Biochemist: The target is an mRNA interferase from a Deltaproteobacteria bacterium, and the binder is an antibody Fv.

Target sequence: MVIRRGQIWWVDFADRGGSEPGYRHPALVLQRDEVNASRIATVVVCVLTSNRALARAPGNTLLPRRATRLARDCVANASQLATVNKDDLDQLIATLPRDLLAKVSRGVGWFLQLES

Starting Fv: VH: EVQLVESGGGLVQPGGSLRLSCAASGFTFSDYAISWVRQAPGKGLEWVSVISASGNTLYADSVKGRFTISRHNSKNTLYLQMNSLRAEDTAVYYCARFRIKDSVWGQGTTVTVSS VL: DIVMTQSPSFLSASVGDRVTITCRASQGIDNGLAWYQQKPGKAPKLLIYAASKLKSGVPSRFSGSGSGTEFTLTISSLQPEDFATYYCQQDDWDSPPTFGQGTKLEIK

The two are predicted to dock like this:
């Protein structure tokens, strides 16, 4: 199993409380590949949501279904960054095109005040 | 071995209350969301409620406002407080932990709402 | 909520038969579908996850297929122990998990 930044995976979230009752959820790998290739047991991901209204929130990026190969358009939600175990990445869905990954990265960077 | 064991079922009159318990073992209970699922006699499975590790909750519309899910992490126990019970709440109640590749279910506890 | 519709509701078949059960979702759920077997007095048991992946320990005569809105569970050569009710369940990421109404399989 090779985990790379920009990949979208079905992730087995042990704790998916709150407004989302499902246990299987797509997420975008944001962790840099040097760390992904290391012995660290975890990976940082950005949760994808089908709530299109969240695309209007600052820092969020709309992802068309054709780019993700999901059944629905979704939003990379900059406010839902999560650390998950590598073992909880179940199935690779797609690799996000570089221009969309750059947009997500800028939005997350703005949300976390990391932009230069 | 991951296990879930339900208890607290019984016979109750309409309008009454019951509290169900689910004892968990074999995993770090505090890390997982846990659900209640019910099955009326001769009917299919119906998801009832879920509680997250941090205590966030969701309910099926059919039970919202009448049932309260809760957890006590240090006791490894999940609860379902059922108020204003109706005949249609008669079912076997399961607690369940869902993961992609596996699900763990208890044996179920039976609630009968009858006058 | 996503409605799951199974067909048939009842099926009678002989040992050795090939049996097919269909599940339709009211909207696209990608491959987010599981199949469960439930015997009388017992909790449901997971057979298939992600539409087509066999859970460890489940006999290879069980298989699943489909994506999007149409899904199929197949038992290639029915055995006496396969008498049970079968449920599909969607695990869509933004919806409460919902189950089909079930298919009761009886052995002739």
């Amino acid at each position: 199993m090779v985990i790379r930044r920009g990949q979208i995976w079905w992730v087995d979230f042990a704790d998916r409380g709150g407004s989302e009752p499902g246990y299987r959820h797509p997420a975008l790998v944001l962790q840099r590949d040097e760390v992904n290739a290391s012995r660290i047991a975890t990976v940082v991901v950005c949760v994808l949501t089908s709530n299109r209204a969240l695309a209007r929130a600052p820092g969020n990026t709309l992802l068309p279904r054709r780019a993700t190969r999901l059944a629905r358009d979704c939003v990379a939600n900059a406010s839902q960054l999560a650390t998950v175990n590598k073992d909880d990445l179940d199935q690779l869905i797609a690799t996000l095109p570089r221009d969309l990954l750059a947009k997500v990265s800028r939005g997350v960077g703005w949300f976390l005040q990391l932009e230069s | 071995e991951v296990q879930l064991v339900e208890s607290g079922g019984g016979l109750v009159q309409p309008g009454g209350s019951l509290r169900l318990s689910c004892a968990a073992s074999g995993f770090t209970f505090s890390d997982y969301a846990i659900s209640w699922v019910r099955q009326a006699p001769g009917k299919g499975l119906e998801w009832v409620s879920v509680i997250s590790a941090s205590g966030n909750t969701l309910y099926a519309d059919s039970v919202k406002g009448r049932f309260t899910i809760s957890r006590h992490n240090s006791k490894n126990t999940l609860y379902l407080q059922m108020n204003s019970l109706r005949a249609e709440d008669t079912a076997v109640y399961y607690c369940a932990r869902f993961r992609i590749k596996d699900s763990v279910w208890g044996q179920g506890t039976t609630v009968t709402v009858s006058s | 909520d996503i409605v799951m519709t199974q067909s048939p509701s009842f099926l009678s078949a002989s040992v050795g038969d090939r049996v097919t059960i269909t599940c339709r979702a009211s909207q696209g759920i990608d491959n987010g579908l599981a199949w469960y077997q439930q015997k009388p007095g017992k909790a449901p048991k997971l057979l298939i996850y992600a539409a087509s992946k066999l859970k460890s320990g489940v006999p290879s005569r069980f298989s699943g297929s489909g994506s999007g809105t149409e899904f199929t569970l197949t038992i290639s050569s029915l055995q006496p122990e396969d008498f049970a009710t079968y449920y599909c369940q969607q695990d869509d990421w933004d919806s409460p998990p919902t189950f089909g109404q079930g298919t009761k399989l009886e052995i002739k």

Where is the site?

Structural biologist: It spans strands and loops, with target Trp10 and Tyr23 among acidic Asp12 and Asp90 and basic Arg24 and Arg72. All structures and outcomes here are computed, not measured. Numbering is sequential along each chain, not by an antibody scheme.

Biochemist: Does heavy-chain Asp31Tyr + Phe98Val compromise binding relative to the starting design?

Structural biologist: Yes, predicted binding weakens. Heavy-chain position 31 only grazes the target either way. In CDR-H3, Val98 still meets target Tyr23, but light-chain Asp91 loses its bonds to target Tyr23 and Arg24. Valine may support that tyrosine less well than a ring does.

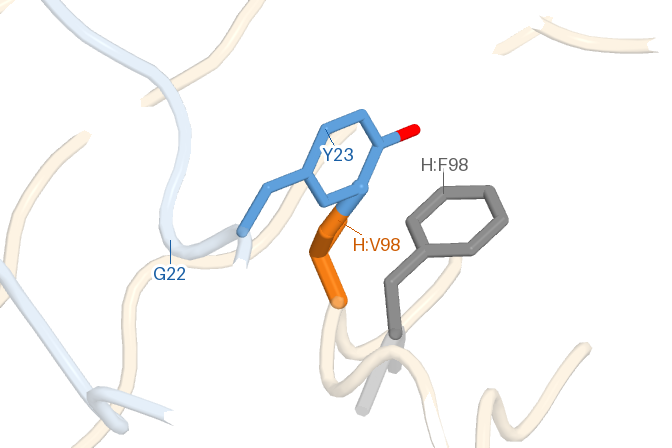
Heavy-chain Phe98Val, with the old side chain gray, the new one orange, and target Gly22 and Tyr23 blue. Only one of the repeated predictions is pictured each time, with dashes for its possible hydrogen bonds; a bond that most other predictions lack is treated as absent in the text.

Biochemist: Does heavy-chain Ala33Phe + Ile100Trp help or hurt?

Structural biologist: It hurts predicted binding badly. CDR-H1 position 33 loses its backbone hydrogen bond to target Ala14. Trp100 keeps isoleucine's neighbours, but heavy-chain Lys101 loses its salt bridge to target Asp90. The added bulk probably displaces the loops.

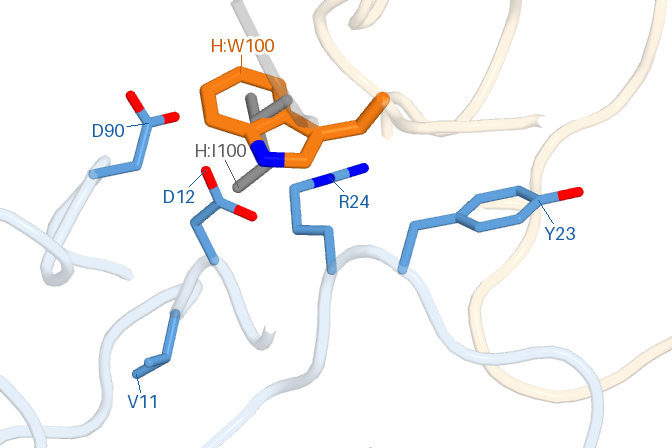
Heavy-chain Ile100Trp beside target Asp12, Tyr23, Arg24 and Asp90.

Biochemist: After heavy-chain Ser52Ala + Ile100Pro, does the Fv bind more or less avidly?

Structural biologist: Less avidly, the prediction suggests. Position 52 makes little contact either way. Proline has no amide hydrogen, which plausibly explains the lost backbone bond from position 100 to target Asp12. The bond between heavy-chain Ala33 and target Ala14 also goes.

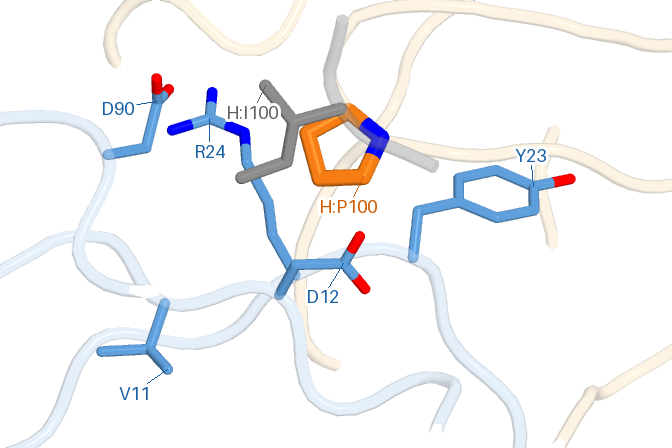
Heavy-chain Ile100Pro with target Asp12, Tyr23, Arg24 and Asp90.

Biochemist: Assume heavy-chain Ser52Glu + light-chain Asp92Tyr is introduced. Is binding predicted to drop?

Structural biologist: Yes, it's predicted to drop sharply. Glu52 brings negative charge close to target Asp15, while Tyr92 trades a salt bridge with target Arg72 for packing and a hydrogen bond. Both edits seem to worsen the charge match.

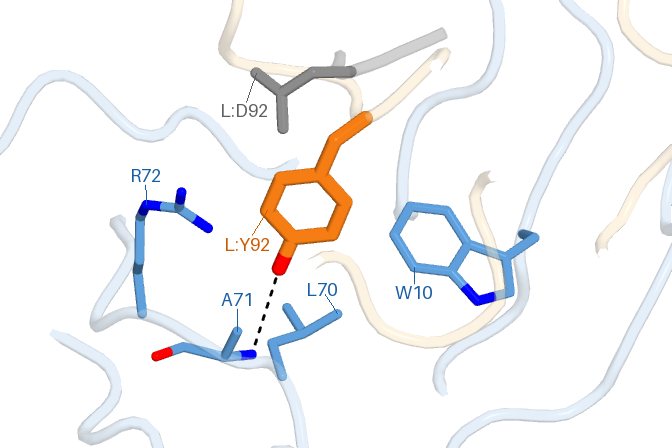
Light-chain Asp92Tyr beside target Trp10, Ala71 and Arg72.

Biochemist: Does light-chain Trp93Tyr compromise binding?

Structural biologist: No, it's a predicted improvement, and this mutant becomes the incumbent, the design that receives further edits. The CDR-L3 ring still lies against target Trp10, His25 and Pro26, giving up Leu48 and Cys74 while reaching Arg72. A smaller ring with a polar tip may suit this partly polar patch.

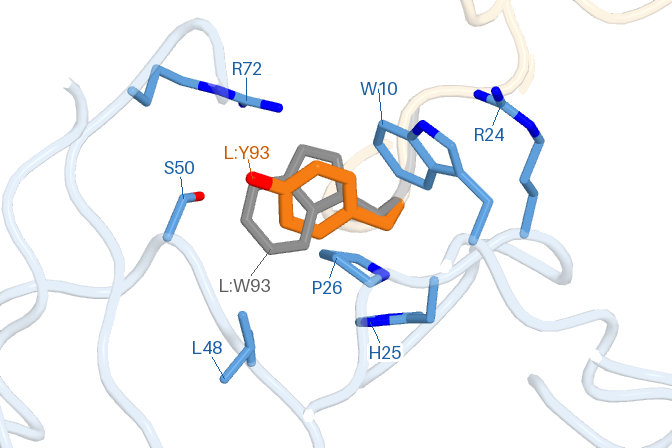
Light-chain Trp93Tyr among target Trp10, His25, Pro26 and Arg72.

Biochemist: Does heavy-chain Lys101Arg + light-chain Asp91Asn help or hurt?

Structural biologist: It helps in the model, and both edits are kept. Arg101 preserves the salt bridge to target Asp90. Asn91 still hydrogen-bonds to target Tyr23 but gives up the bridge to target Arg24. Light-chain Asp30 gains a bridge to target Arg72, while light-chain Lys53 loses one to target Asp90. These trades don't clearly explain the gain.

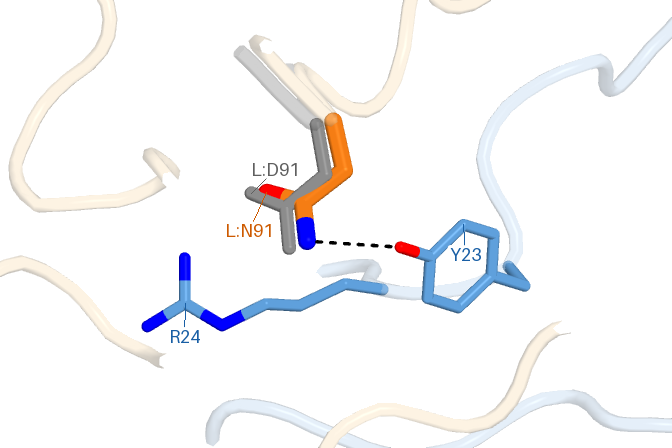
Light-chain Asp91Asn with target Tyr23 and Arg24.

Biochemist: After heavy-chain Ser52Asn + light-chain Asp92Glu, is binding more or less avid?

Structural biologist: Less avid than the incumbent's, as computed. Glu92 retains the bridge to target Arg72. Asn52 gains a hydrogen bond to target Gly18, but its CDR-H2 neighbours lose packing and a backbone bond to target Asp15, suggesting a poorer fit between the loops.

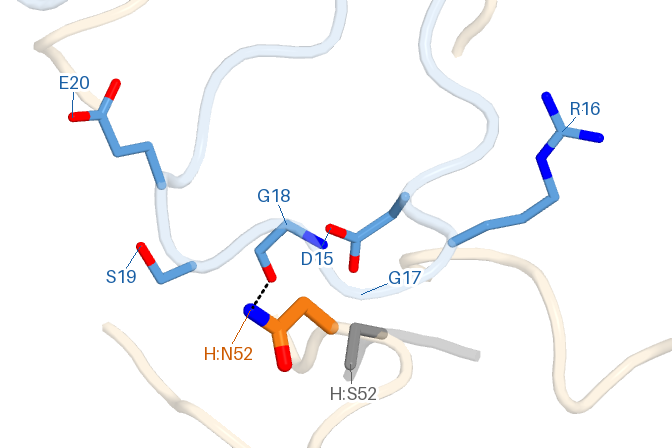
Heavy-chain Ser52Asn beside the target loop from Asp15 to Glu20.

Biochemist: Suppose the edits are heavy-chain Ala33Gly + light-chain Asn31His. Is binding predicted to drop?

Structural biologist: Yes, a large drop is predicted. Gly33 loses the backbone bond to target Ala14 and the contact with target Arg16, perhaps because glycine loosens the loop. In CDR-L1, His31 makes neither of asparagine's hydrogen bonds to target Arg24 and Gln91.

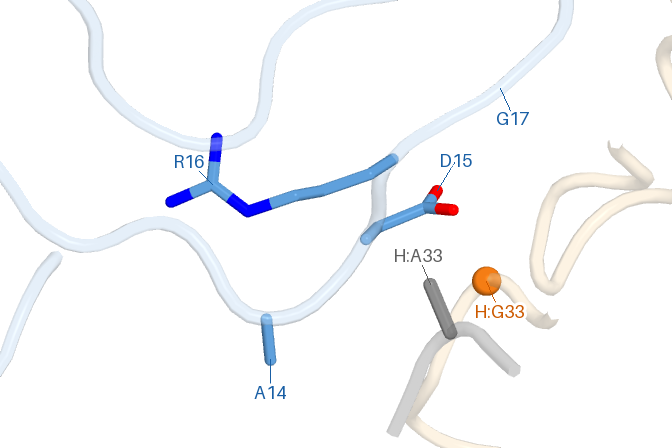
Heavy-chain Ala33Gly with target Ala14, Asp15 and Arg16.

Biochemist: Does light-chain Asn31Asp + Pro97Met compromise binding relative to the incumbent?

Structural biologist: No, modelled binding improves, and both edits carry forward. Asp31 exchanges asparagine's hydrogen bonds for a salt bridge with target Arg24. Met97 only brushes target Tyr23, which gains a hydrogen bond from light-chain Gln89 and loses contact with heavy-chain Ile100. The charge pair is a plausible cause, though no mutant isolates it.

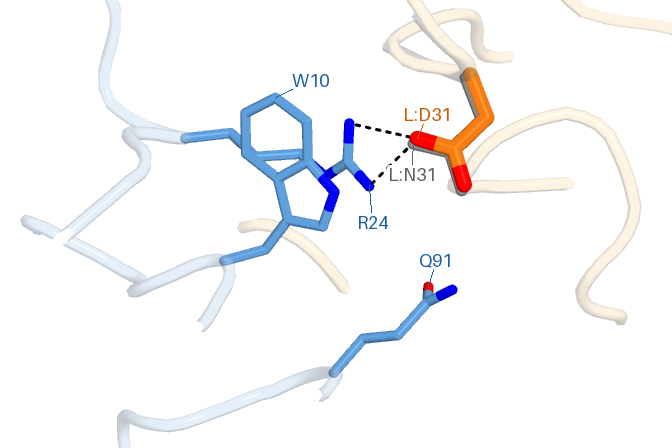
Light-chain Asn31Asp beside target Trp10, Arg24 and Gln91.

Biochemist: Does heavy-chain Phe98Tyr + light-chain Gly32Ala help or hurt?

Structural biologist: It hurts greatly, by prediction. Tyr98 no longer rests against target Tyr23, Ala32 finds no lasting partner, and several heavy-chain contacts with target Asp15 to Gly17 disappear. There may be little room for an extra hydroxyl or methyl.

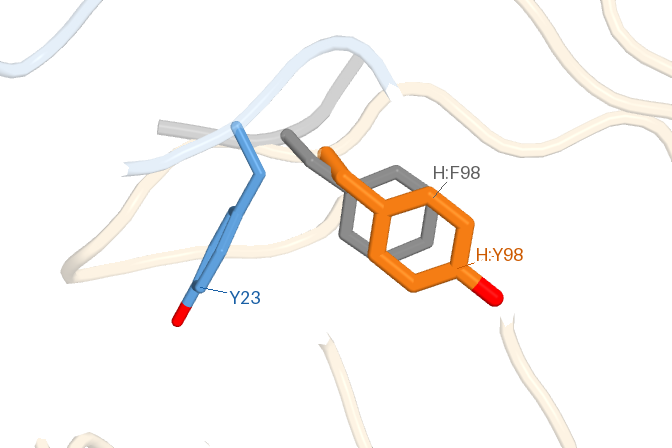
Heavy-chain Phe98Tyr with target Tyr23.

Biochemist: After light-chain Asn91Asp + Asp94Glu, does the Fv bind more or less avidly?

Structural biologist: Apparently neither; predicted binding looks unchanged, so the incumbent stays. Asp91 hydrogen-bonds to target Tyr23 just as asparagine does. Glu94 adds a bond to target Thr49 but remains near the like charge of target Glu20.

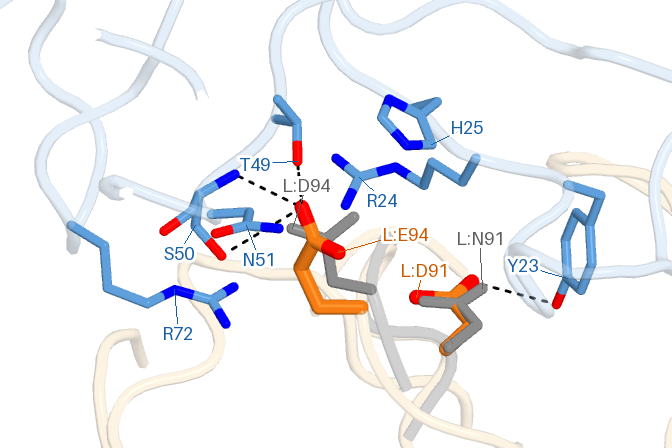
Light-chain Asn91Asp + Asp94Glu with target Tyr23, Arg24, Thr49 and Ser50.

Biochemist: Assume heavy-chain Val50Ser is introduced. Is binding predicted to drop?

Structural biologist: No, it's predicted to stay about level, and the edit isn't kept. Serine largely gives up valine's contact with target Gly17, so that contact probably contributes little.

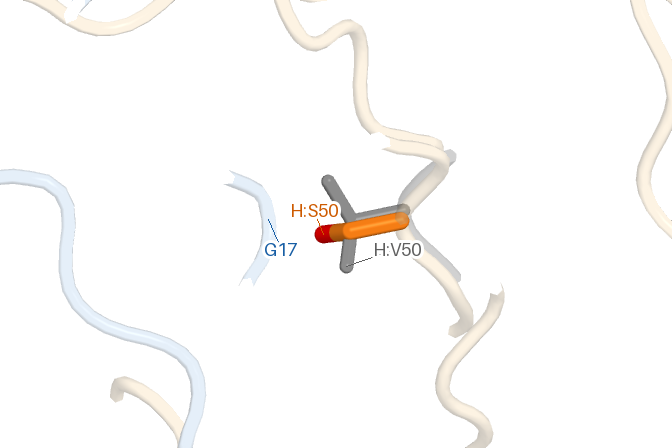
Heavy-chain Val50Ser beside target Gly17.

Biochemist: Does heavy-chain Ile100Phe + light-chain Asp30Arg compromise binding?

Structural biologist: Yes, severely in the prediction, and the Fv's placement is too uncertain to read new contacts. In the incumbent, Ile100 sits against target Asp12, Arg24 and Asp90, while Asp30 hydrogen-bonds to the backbone of target Ala71. Crowding by phenylalanine, or repulsion between the new arginine and target Arg72, is possible but speculative.

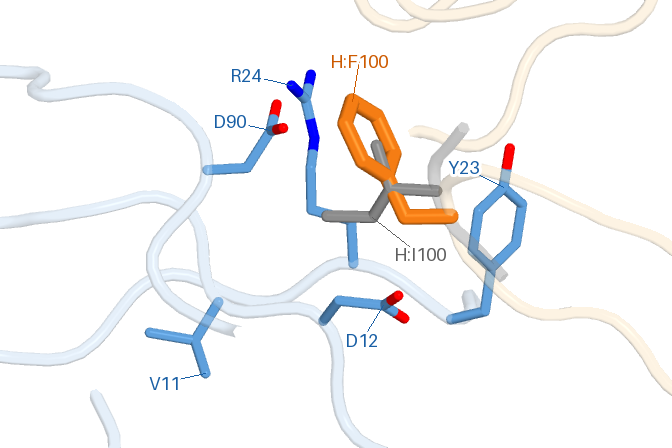
Heavy-chain Ile100Phe with target Asp12, Tyr23, Arg24 and Asp90.

Biochemist: Does light-chain Gly28Asp help or hurt?

Structural biologist: Neither, as modelled, so glycine stays. Asp28 settles against target Ala71, while light-chain Tyr93 loses its hydrogen bond to target Arg72. The changes may cancel, or both may be minor.

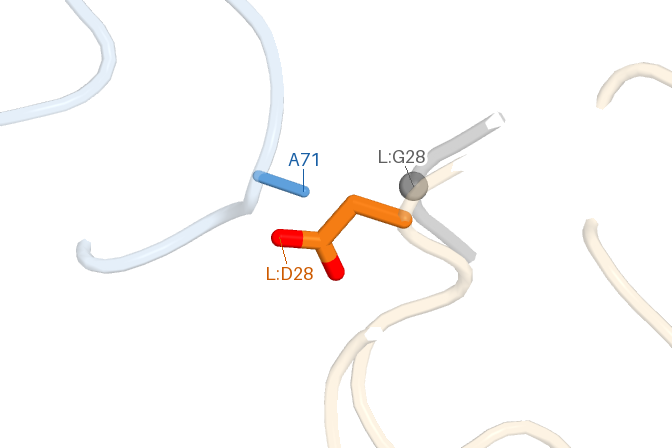
Light-chain Gly28Asp beside target Ala71.

Biochemist: After light-chain Asn91His + Tyr93Phe, is binding more or less avid?

Structural biologist: Less avid, the model suggests. His91 loses the hydrogen bond to target Tyr23. Phe93 stays well packed but lacks a hydroxyl and no longer bonds to target Arg72. Other mutants lose that Arg72 bond without evident cost, so I suspect position 91, though the edits aren't separated.

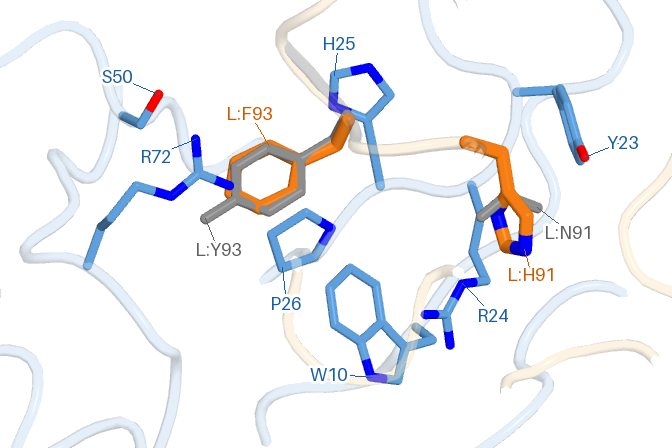
Light-chain Asn91His + Tyr93Phe among target Trp10, Tyr23, His25 and Arg72.

Biochemist: Which design is best overall?

Structural biologist: The one carrying heavy-chain Lys101Arg and light-chain Asn31Asp + Asp91Asn + Trp93Tyr + Pro97Met. It is predicted to bind far better than the start, with a confidently modelled interface.

Its sequence is: VH: EVQLVESGGGLVQPGGSLRLSCAASGFTFSDYAISWVRQAPGKGLEWVSVISASGNTLYADSVKGRFTISRHNSKNTLYLQMNSLRAEDTAVYYCARFRIRDSVWGQGTTVTVSS VL: DIVMTQSPSFLSASVGDRVTITCRASQGIDDGLAWYQQKPGKAPKLLIYAASKLKSGVPSRFSGSGSGTEFTLTISSLQPEDFATYYCQQNDYDSPMTFGQGTKLEIK

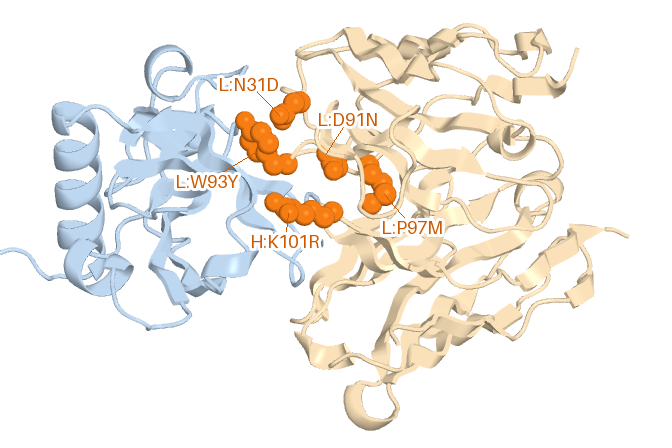
The whole final complex, with the target pale blue, the binder pale orange, and side chains that differ from the start as orange spheres.

Biochemist: What does this target want from a binder?

Structural biologist: The predictions favor matched charges: heavy-chain Arg99 and Arg101 facing target Asp12, Asp88 and Asp90, and light-chain Asp31 and Asp92 facing target Arg24 and Arg72. They favor tyrosine over tryptophan at light-chain 93, the only gain traced to a single edit. Around target Tyr23, they favor heavy-chain Phe98 and a compact hydrogen-bonding residue, asparagine or aspartate, at light-chain 91. Heavy-chain Ala33 and Ile100 supply backbone bonds to target Ala14 and Asp12, while heavy-chain 50 and light-chain 28 appear more tolerant.

The warnings come from paired edits, so individual blame is uncertain. In the heavy chain, the predictions disfavor aromatic bulk at 33 and 100, glycine at 33, proline at 100, valine or tyrosine at 98, and an acid at 52. In the light chain, they disfavor giving up the acids at 30 and 92, near target Arg72.